# Mutating a nanobody against a bacterial carrier domain

A tryptophan, the only one in its sequence, sits in a loop beside the helices that form this binding site. The target is a bacterial carrier domain-containing protein, or one domain of it, and the binder is a nanobody. Every structure and binding outcome here is computed; none is measured.

Target sequence: MNNIETKCVQLFSKIMGVPAKSIGDHSSPDTIEEWDSLLHVELIANLEKTFSIQISPEEGIELEDFKSIVSIVENKLH

Starting nanobody: QVQLVESGGGLVQPGGSLRLSCVDSRSFSNVLYWNWYRQAPGKERELVAALAINGRTNYADSVKGRFTISRDNAKNTVYLQMRDLKPEDTAVYYCNLLLLGRRGDNPWGQGTQVTVSS

Backbone model:
């Protein structure tokens, strides 16, 4: 697990209120009951702040699982 | 089957004001963003304003300070208050919802015409 992914796991765990070890690539709103619309937008805001990146509303709806969250952060920092 | 209905468009002089309304008849519960888009003749549809479920707003640079997005939860209605209207604001205005969990299933309204002319 690289540095970006580690930070994403920690942030996701904090925002969603779930154990870090329960988070995998295919974790999604369908598999994590706590993951609702409010926490999704809060997660996006915290990703923007933590990594100094911007995520548009159109990009934000494409973050359908944890793998896509890590991917957008990696892409934005490249 | 109509899910979003826009209203409040019309003909207005430059410098005038209009308030657009969008009623969500389905009462969607998984909304991330309420948005207003516009499309002028011969141009691509563009995002004008977005309201996130946590209250954060985003505006296109061309409308900042002139347009305000807001929502009345009790009426399932999102508004676009447009002030200091200019001829370049002439377009069909569409409301749209961006929903958690299913990209591509996002509902769109049929649009309301705004025309700014002397």
């Amino acid at each position: 697990m690289n540095n970006i992914e580690t930070k994403c796991v920690q942030l996701f765990s904090k925002i969603m209120g779930v154990p870090a070890k329960s988070i995998g690539d295919h974790s999604s709103p369908d598999t994590i009951e706590e993951w609702d619309s409010l926490l999704h937008v809060e997660l996006i805001a915290n990703l923007e702040k933590t990594f100094s990146i911007q995520i548009s509303p159109e990009e934000g709806i494409e973050l359908e699982d944890f793998k896509s969250i890590v991917s957008i952060v990696e892409n934005k920092l490249h | 089957q109509v899910q979003l209905v826009e209203s409040g468009g019309g003909l207005v002089q430059p410098g005038g004001s209009l308030r657009l309304s969008c009623v969500d008849s389905r009462s969607f519960s998984n909304v991330l963003y309420w948005n207003w888009y516009r499309q002028a003749p011969g141009k691509e549809r563009e995002l004008v304003a977005a309201l996130a479920i946590n209250g954060r707003t985003n505006y296109a640079d061309s409308v900042k300070g002139r347009f305000t997005i807001s929502r009345d939860n009790a009426k399932n209605t999102v508004y676009l208050q447009m002030r200091d209207l200019k001829p370049e604001d002439t377009a069909v205005y569409y409301c749209n919802l961006l929903l958690l969990g299913r990209r591509g299933d996002n509902p769109w309204g049929q649009g309301t015409q705004v025309t700014v002319s002397s």

Numbering runs sequentially along each chain, without an antibody scheme. All mutations are in the nanobody. Each variant is built on and compared with the working design, the best so far.

## N58Y in CDR2

Q: Is N58Y predicted to make a better or a worse binder?

A: A better one. Asparagine has no steady contact, whereas tyrosine rests against target P57. Aromatic rings pair well with proline, which probably explains the gain. Y58 enters the working design.

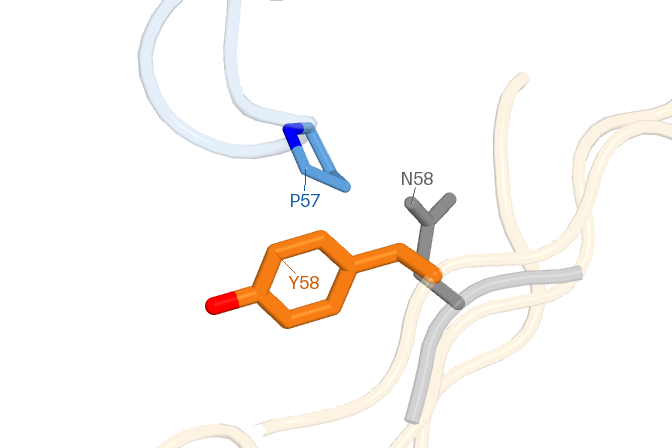
N58Y beside target P57, with the old side chain gray, the new one orange and the target blue. Each close-up shows one of several predicted models, with close polar atoms joined by dashes; some don't hold up in repeat predictions, and the text doesn't count them.

## I53T in CDR2

Q: In the model, does I53T tighten or loosen the complex?

A: Neither. The smaller, more polar threonine touches target S37, L38 and V41 just as isoleucine does, although binder N30 loses its backbone hydrogen bond to target S37. I53 stays.

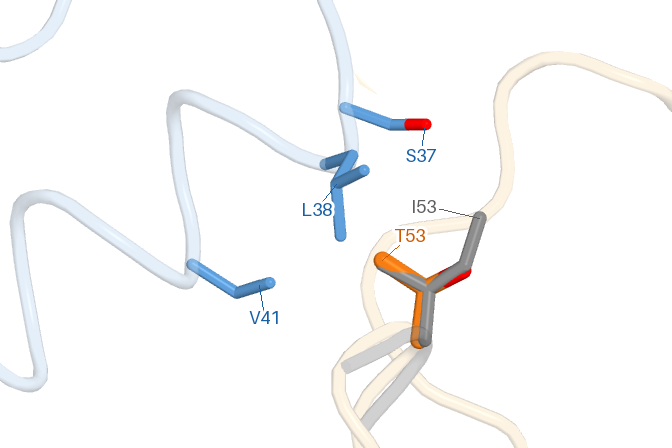
I53T with target S37, L38 and V41.

## Y58S in CDR2, L98N and N106S in CDR3

Q: Do Y58S, L98N and N106S weaken predicted binding?

A: Yes. Binder S58 only grazes target P57, N98 keeps target I61 but leaves P57, and S106 loses a faint touch on I61. Binder L32, Y37 and L47 also shed contacts. Uncovering the proline may be the cost, but no single mutation can be blamed.

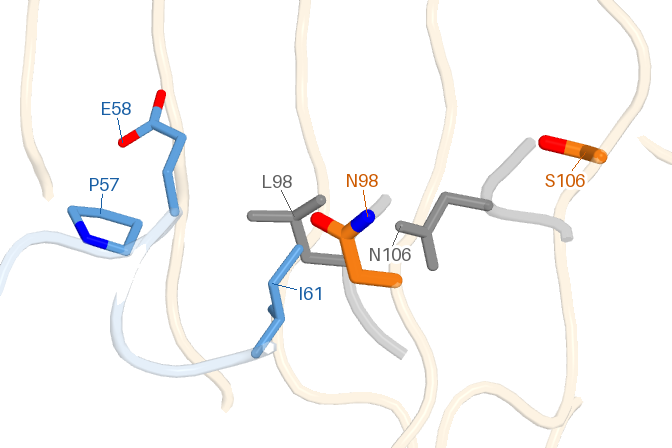
L98N and N106S near target P57, E58 and I61.

## D105E in CDR3

Q: Should we expect a better or a worse binder from D105E?

A: Neither; it stays comparable. The charge is conserved, and neither acid makes steady contact with the target. D105 stays.

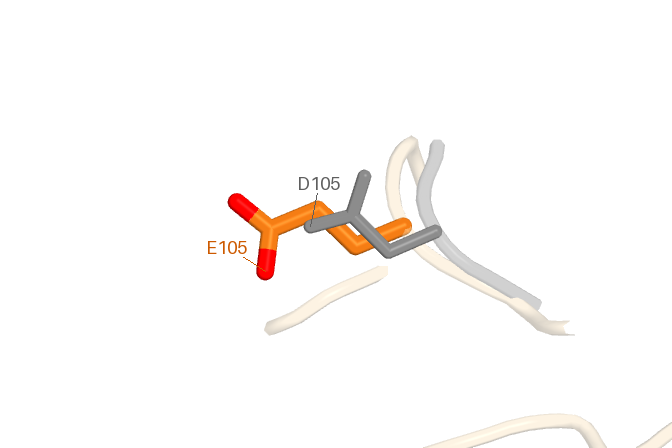
D105E, with no target residue close enough to draw.

## Y33F in CDR1, L100W and R103K in CDR3

Q: Do Y33F, L100W and R103K tighten or loosen the modelled complex?

A: They loosen it greatly. Binder W100 adds contacts with target W35 and S37, including a hydrogen bond to the W35 backbone. However, F33 loses target V41, and K103 keeps the salt bridge to target E64 while losing E62 and I61. Binder N30 and I53 lose contacts with target S37, perhaps because the bulky tryptophan shifts the fit.

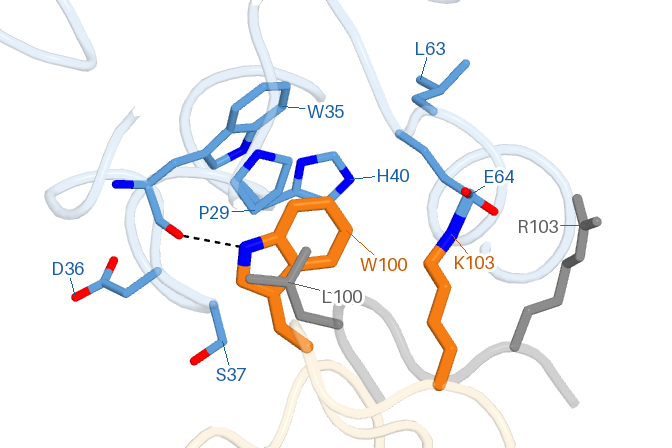
L100W and R103K with target W35, S37, H40 and E64.

## N54H and Y58L in CDR2, R103L in CDR3

Q: Is the binder predicted to be weaker with N54H, Y58L and R103L?

A: Yes, much weaker. Binder H54 keeps target V41 but drops the hydrogen bond to E42, while L58 still touches target P57. Uncharged L103 cannot form arginine's salt bridges to target E62 and E64, a plausible part of the loss.

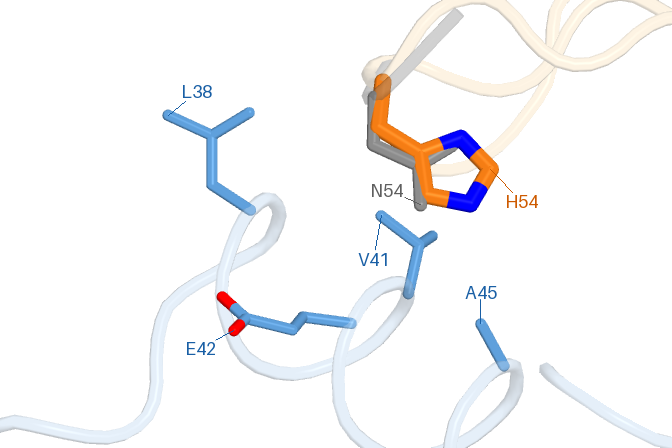
N54H near target V41 and E42.

## L100R in CDR3

Q: Does L100R give a better or a worse predicted binder?

A: A far worse one. Leucine lies against target P29, D36 and H40. Arginine keeps D36 and hydrogen-bonds to the target's W35 backbone, but abandons P29 and H40. Despite the nearby acid, this spot seems to prefer compact, nonpolar packing.

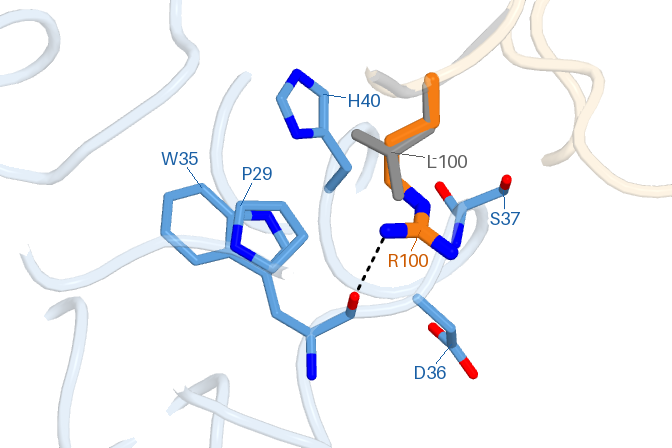
L100R with target P29, W35, D36 and H40.

## Y33I in CDR1

Q: Does Y33I tighten or loosen the computed complex?

A: It loosens it sharply, leaving no reliable placement for the nanobody. Tyrosine spans target V41 and P57, and the shorter, branched isoleucine probably cannot bridge them.

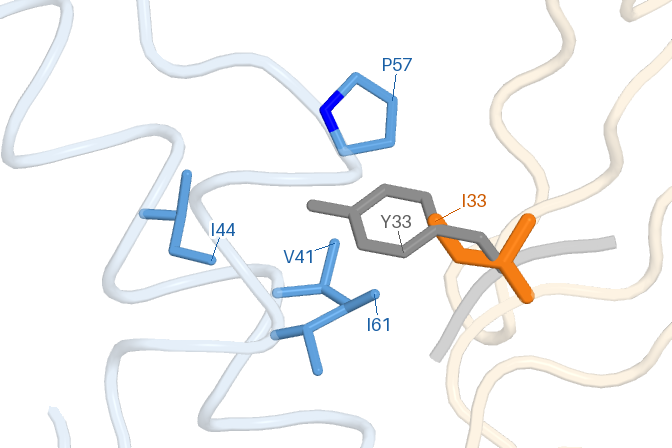
Y33I with target V41, I44, P57 and I61.

## R56W and Y58V in CDR2, R103K in CDR3

Q: Do R56W, Y58V and R103K make a weaker binder in the model?

A: Yes, far weaker. Binder W56 keeps target A45 but forfeits the E48 salt bridge. Binder V58, L47 and A50 all lose target P57. K103 retains both salt bridges, so suspicion falls more on the CDR2 mutations.

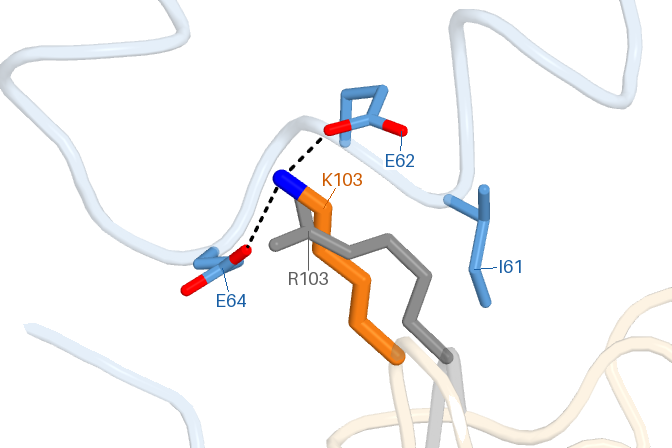
R103K with target I61, E62 and E64.

## L98D in CDR3

Q: Is the predicted binder better or worse with L98D?

A: Better. Leucine touches target P57 and I61, while aspartate touches only I61. Binder L47 gains target E58, but binder Y37 loses its hydrogen bond to that residue, and binder L32 loses target V41 and I61. These contacts do not explain the improvement. D98 joins Y58 in the working design.

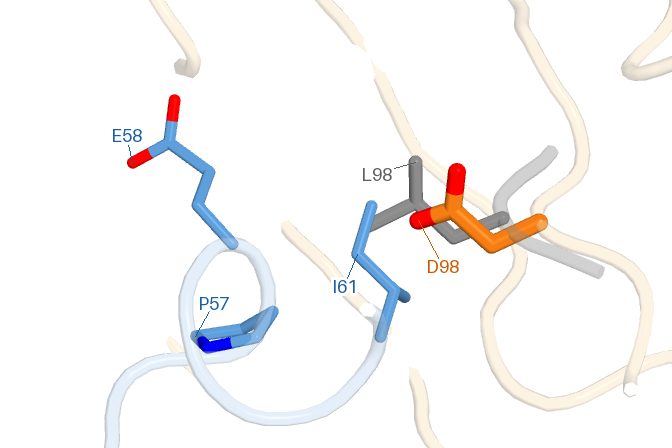
L98D near target P57, E58 and I61.

## Y58S in CDR2

Q: In the model, does Y58S alone tighten or loosen the complex?

A: It loosens it severely, and no dependable arrangement emerges. Serine is presumably too small to cover target P57 as tyrosine does. This isolates the value of binder Y58.

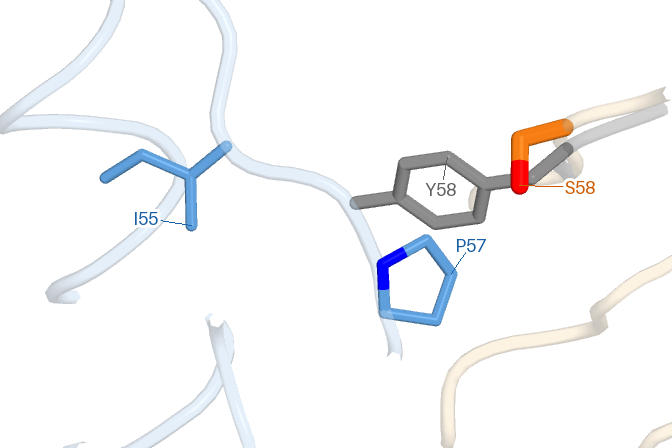
Y58S near target I55 and P57.

## Y33F in CDR1, R56Q in CDR2, L100I in CDR3

Q: Are Y33F, R56Q and L100I expected to weaken binding?

A: Yes, greatly. Binder I100 preserves leucine's contacts, but F33 again loses target V41, and neutral Q56 gives up the salt bridge to target E48 with nothing in return. Either loss could matter.

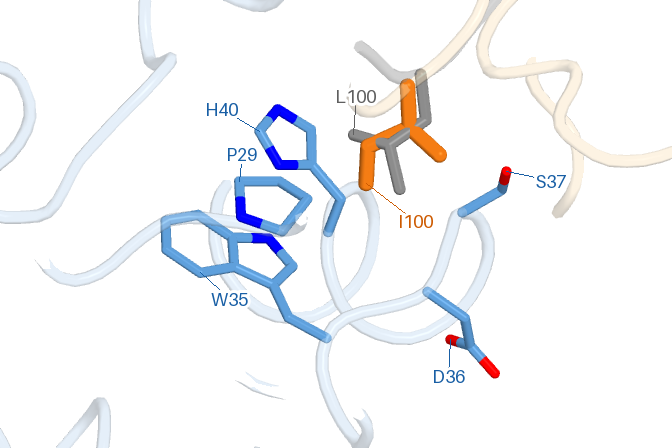
L100I with target P29, W35, D36, S37 and H40.

## L32T in CDR1

Q: Does L32T make the modelled binder better or worse?

A: Neither. Threonine meets target S37 and H40 as leucine does, suggesting that these polar neighbours do not need a large hydrophobic partner. L32 stays.

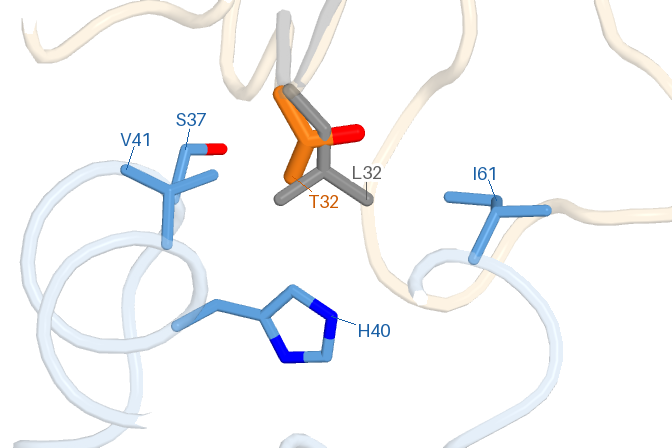
L32T near target S37 and H40.

## Y33F in CDR1, Y58R in CDR2, L100I in CDR3

Q: Do Y33F, Y58R and L100I tighten or loosen the predicted complex?

A: They loosen it greatly, and the nanobody has no trustworthy position. Both binder tyrosines that touch target P57 change, along with the leucine beside target W35. Losing the Y58 ring is a likely contributor, given Y58S.

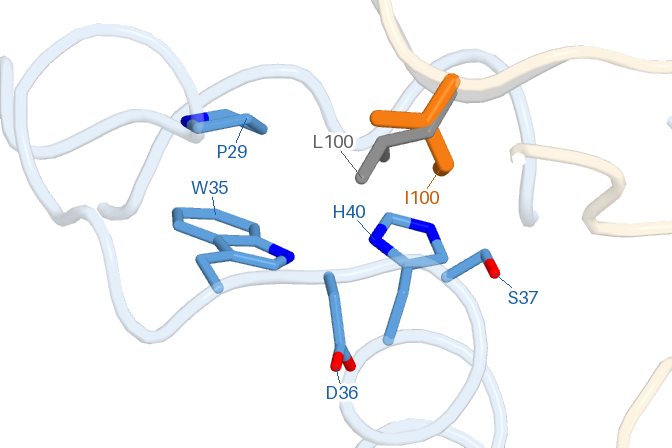
L100I, with the variant laid onto the working design's pose, near target P29, W35 and H40.

## L32V in CDR1, N54D in CDR2, D98A in CDR3

Q: Do L32V, N54D and D98A weaken computed binding?

A: No, they strengthen it. Binder V32 adds target I61 to S37 and H40, D54 keeps target V41 but loses the E42 hydrogen bond, and A98 still touches I61. Binder Y33 loses target V41, while framework Y37 regains its hydrogen bond to target E58. Removing a negative charge near E58 may help, though this is not isolated. All three enter the working design.

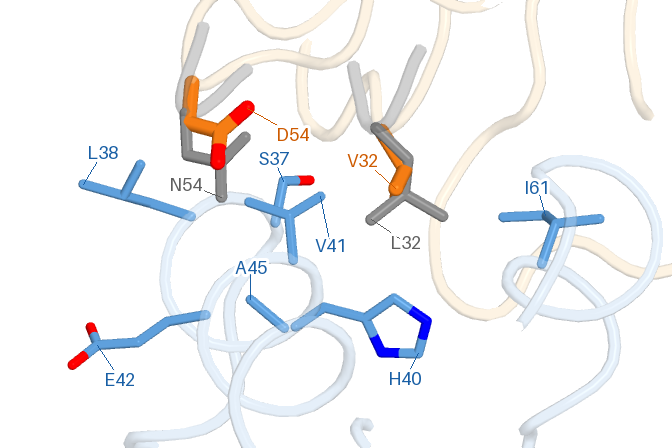
L32V and N54D with target S37, H40, V41, E42 and I61.

## A50L in CDR2, L100F and R103W in CDR3

Q: Are A50L, L100F and R103W predicted to give a better or a worse binder?

A: A much worse one. Binder L50 still touches target P57 and F100 adds target S37, but W103 loses the salt bridge to target E64. Binder V32, Y37 and L47 shed contacts, hinting that the added bulk disturbs the fit.

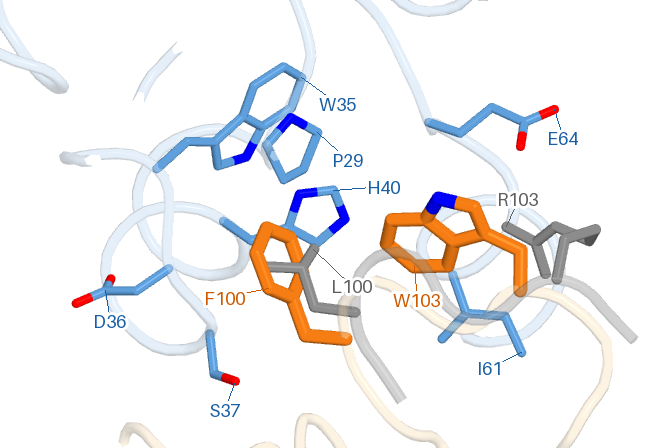
L100F and R103W with target W35, H40, I61 and E64.

## R56M in CDR2, L99F and L100E in CDR3

Q: Do R56M, L99F and L100E tighten or loosen the modelled complex?

A: They loosen it drastically, with no credible docking. Methionine cannot supply arginine's hydrogen bond to the target's V41 backbone, and phenylalanine replaces a leucine that only brushes target I61. Binder E100 would put an acid beside target D36, where repulsion is plausible.

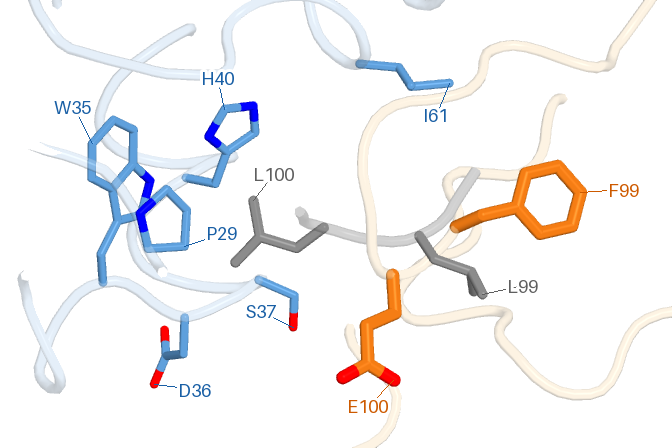
L100E and L99F near target W35, D36, H40 and I61.

## D54N in CDR2

Q: Does reverting with D54N weaken predicted binding?

A: No, it is about the same. Both side chains touch target V41, though binder R103 loses target E62. The earlier gain therefore probably comes from L32V, D98A or both. D54 stays.

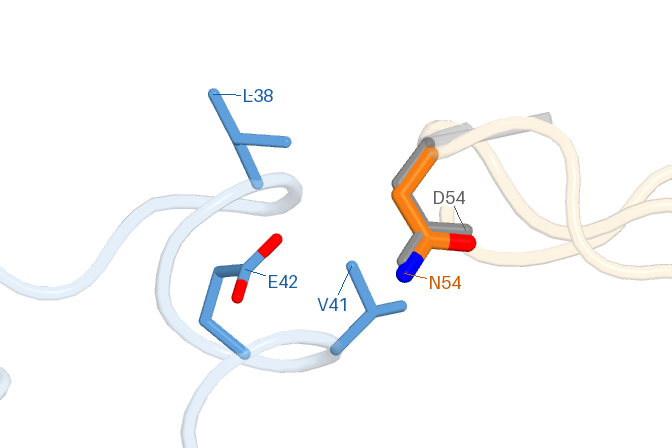
D54N near target L38, V41 and E42.

## I53L and R56K in CDR2, R103L in CDR3

Q: Should I53L, R56K and R103L give a better or a worse predicted binder?

A: A worse one. Binder L53 keeps isoleucine's contacts, and K56 trades the hydrogen bond to target V41 for a salt bridge to E48. Binder Y33 gains target G60. L103 loses target E62 and the E64 salt bridge, the likeliest cost.

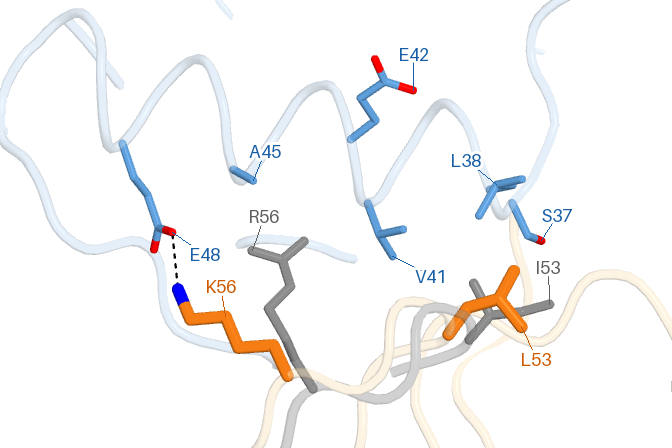
I53L and R56K with target L38, V41 and E48.

## The resulting design

The best design carries L32V, N54D, N58Y and L98A. It is predicted to bind far better than the start, with a confidently modelled interface.

Final nanobody: QVQLVESGGGLVQPGGSLRLSCVDSRSFSNVVYWNWYRQAPGKERELVAALAIDGRTYYADSVKGRFTISRDNAKNTVYLQMRDLKPEDTAVYYCNLALLGRRGDNPWGQGTQVTVSS

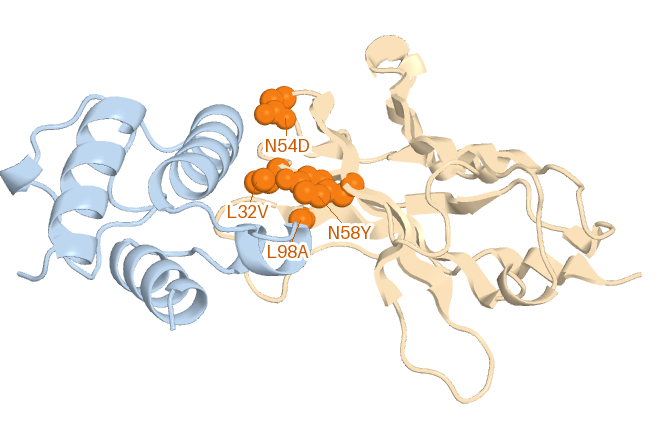
The whole final complex, with the target pale blue, the binder pale orange and the side chains that differ from the start as orange spheres.

## What this target wants

The predictions favor tyrosines at binder positions 33 and 58, covering target P57 with support from binder L47 and A50. They favor leucine at binder 100 against target P29, W35, D36 and H40. Small side chains at binder 32 and 98 suit target I61, while binder Y37 hydrogen-bonds to target E58.

Arginines at binder 56 and 103, the latter pairing with target E64, appear worth keeping, although they change only alongside other mutations. Binder positions 32, 53, 54 and 105 tolerate the modest single substitutions tried.

The models argue against shrinking either tyrosine over the proline, placing charge or a large ring at binder 100, and removing the positive charge at 103. Extra contacts alone do not guarantee better predicted binding.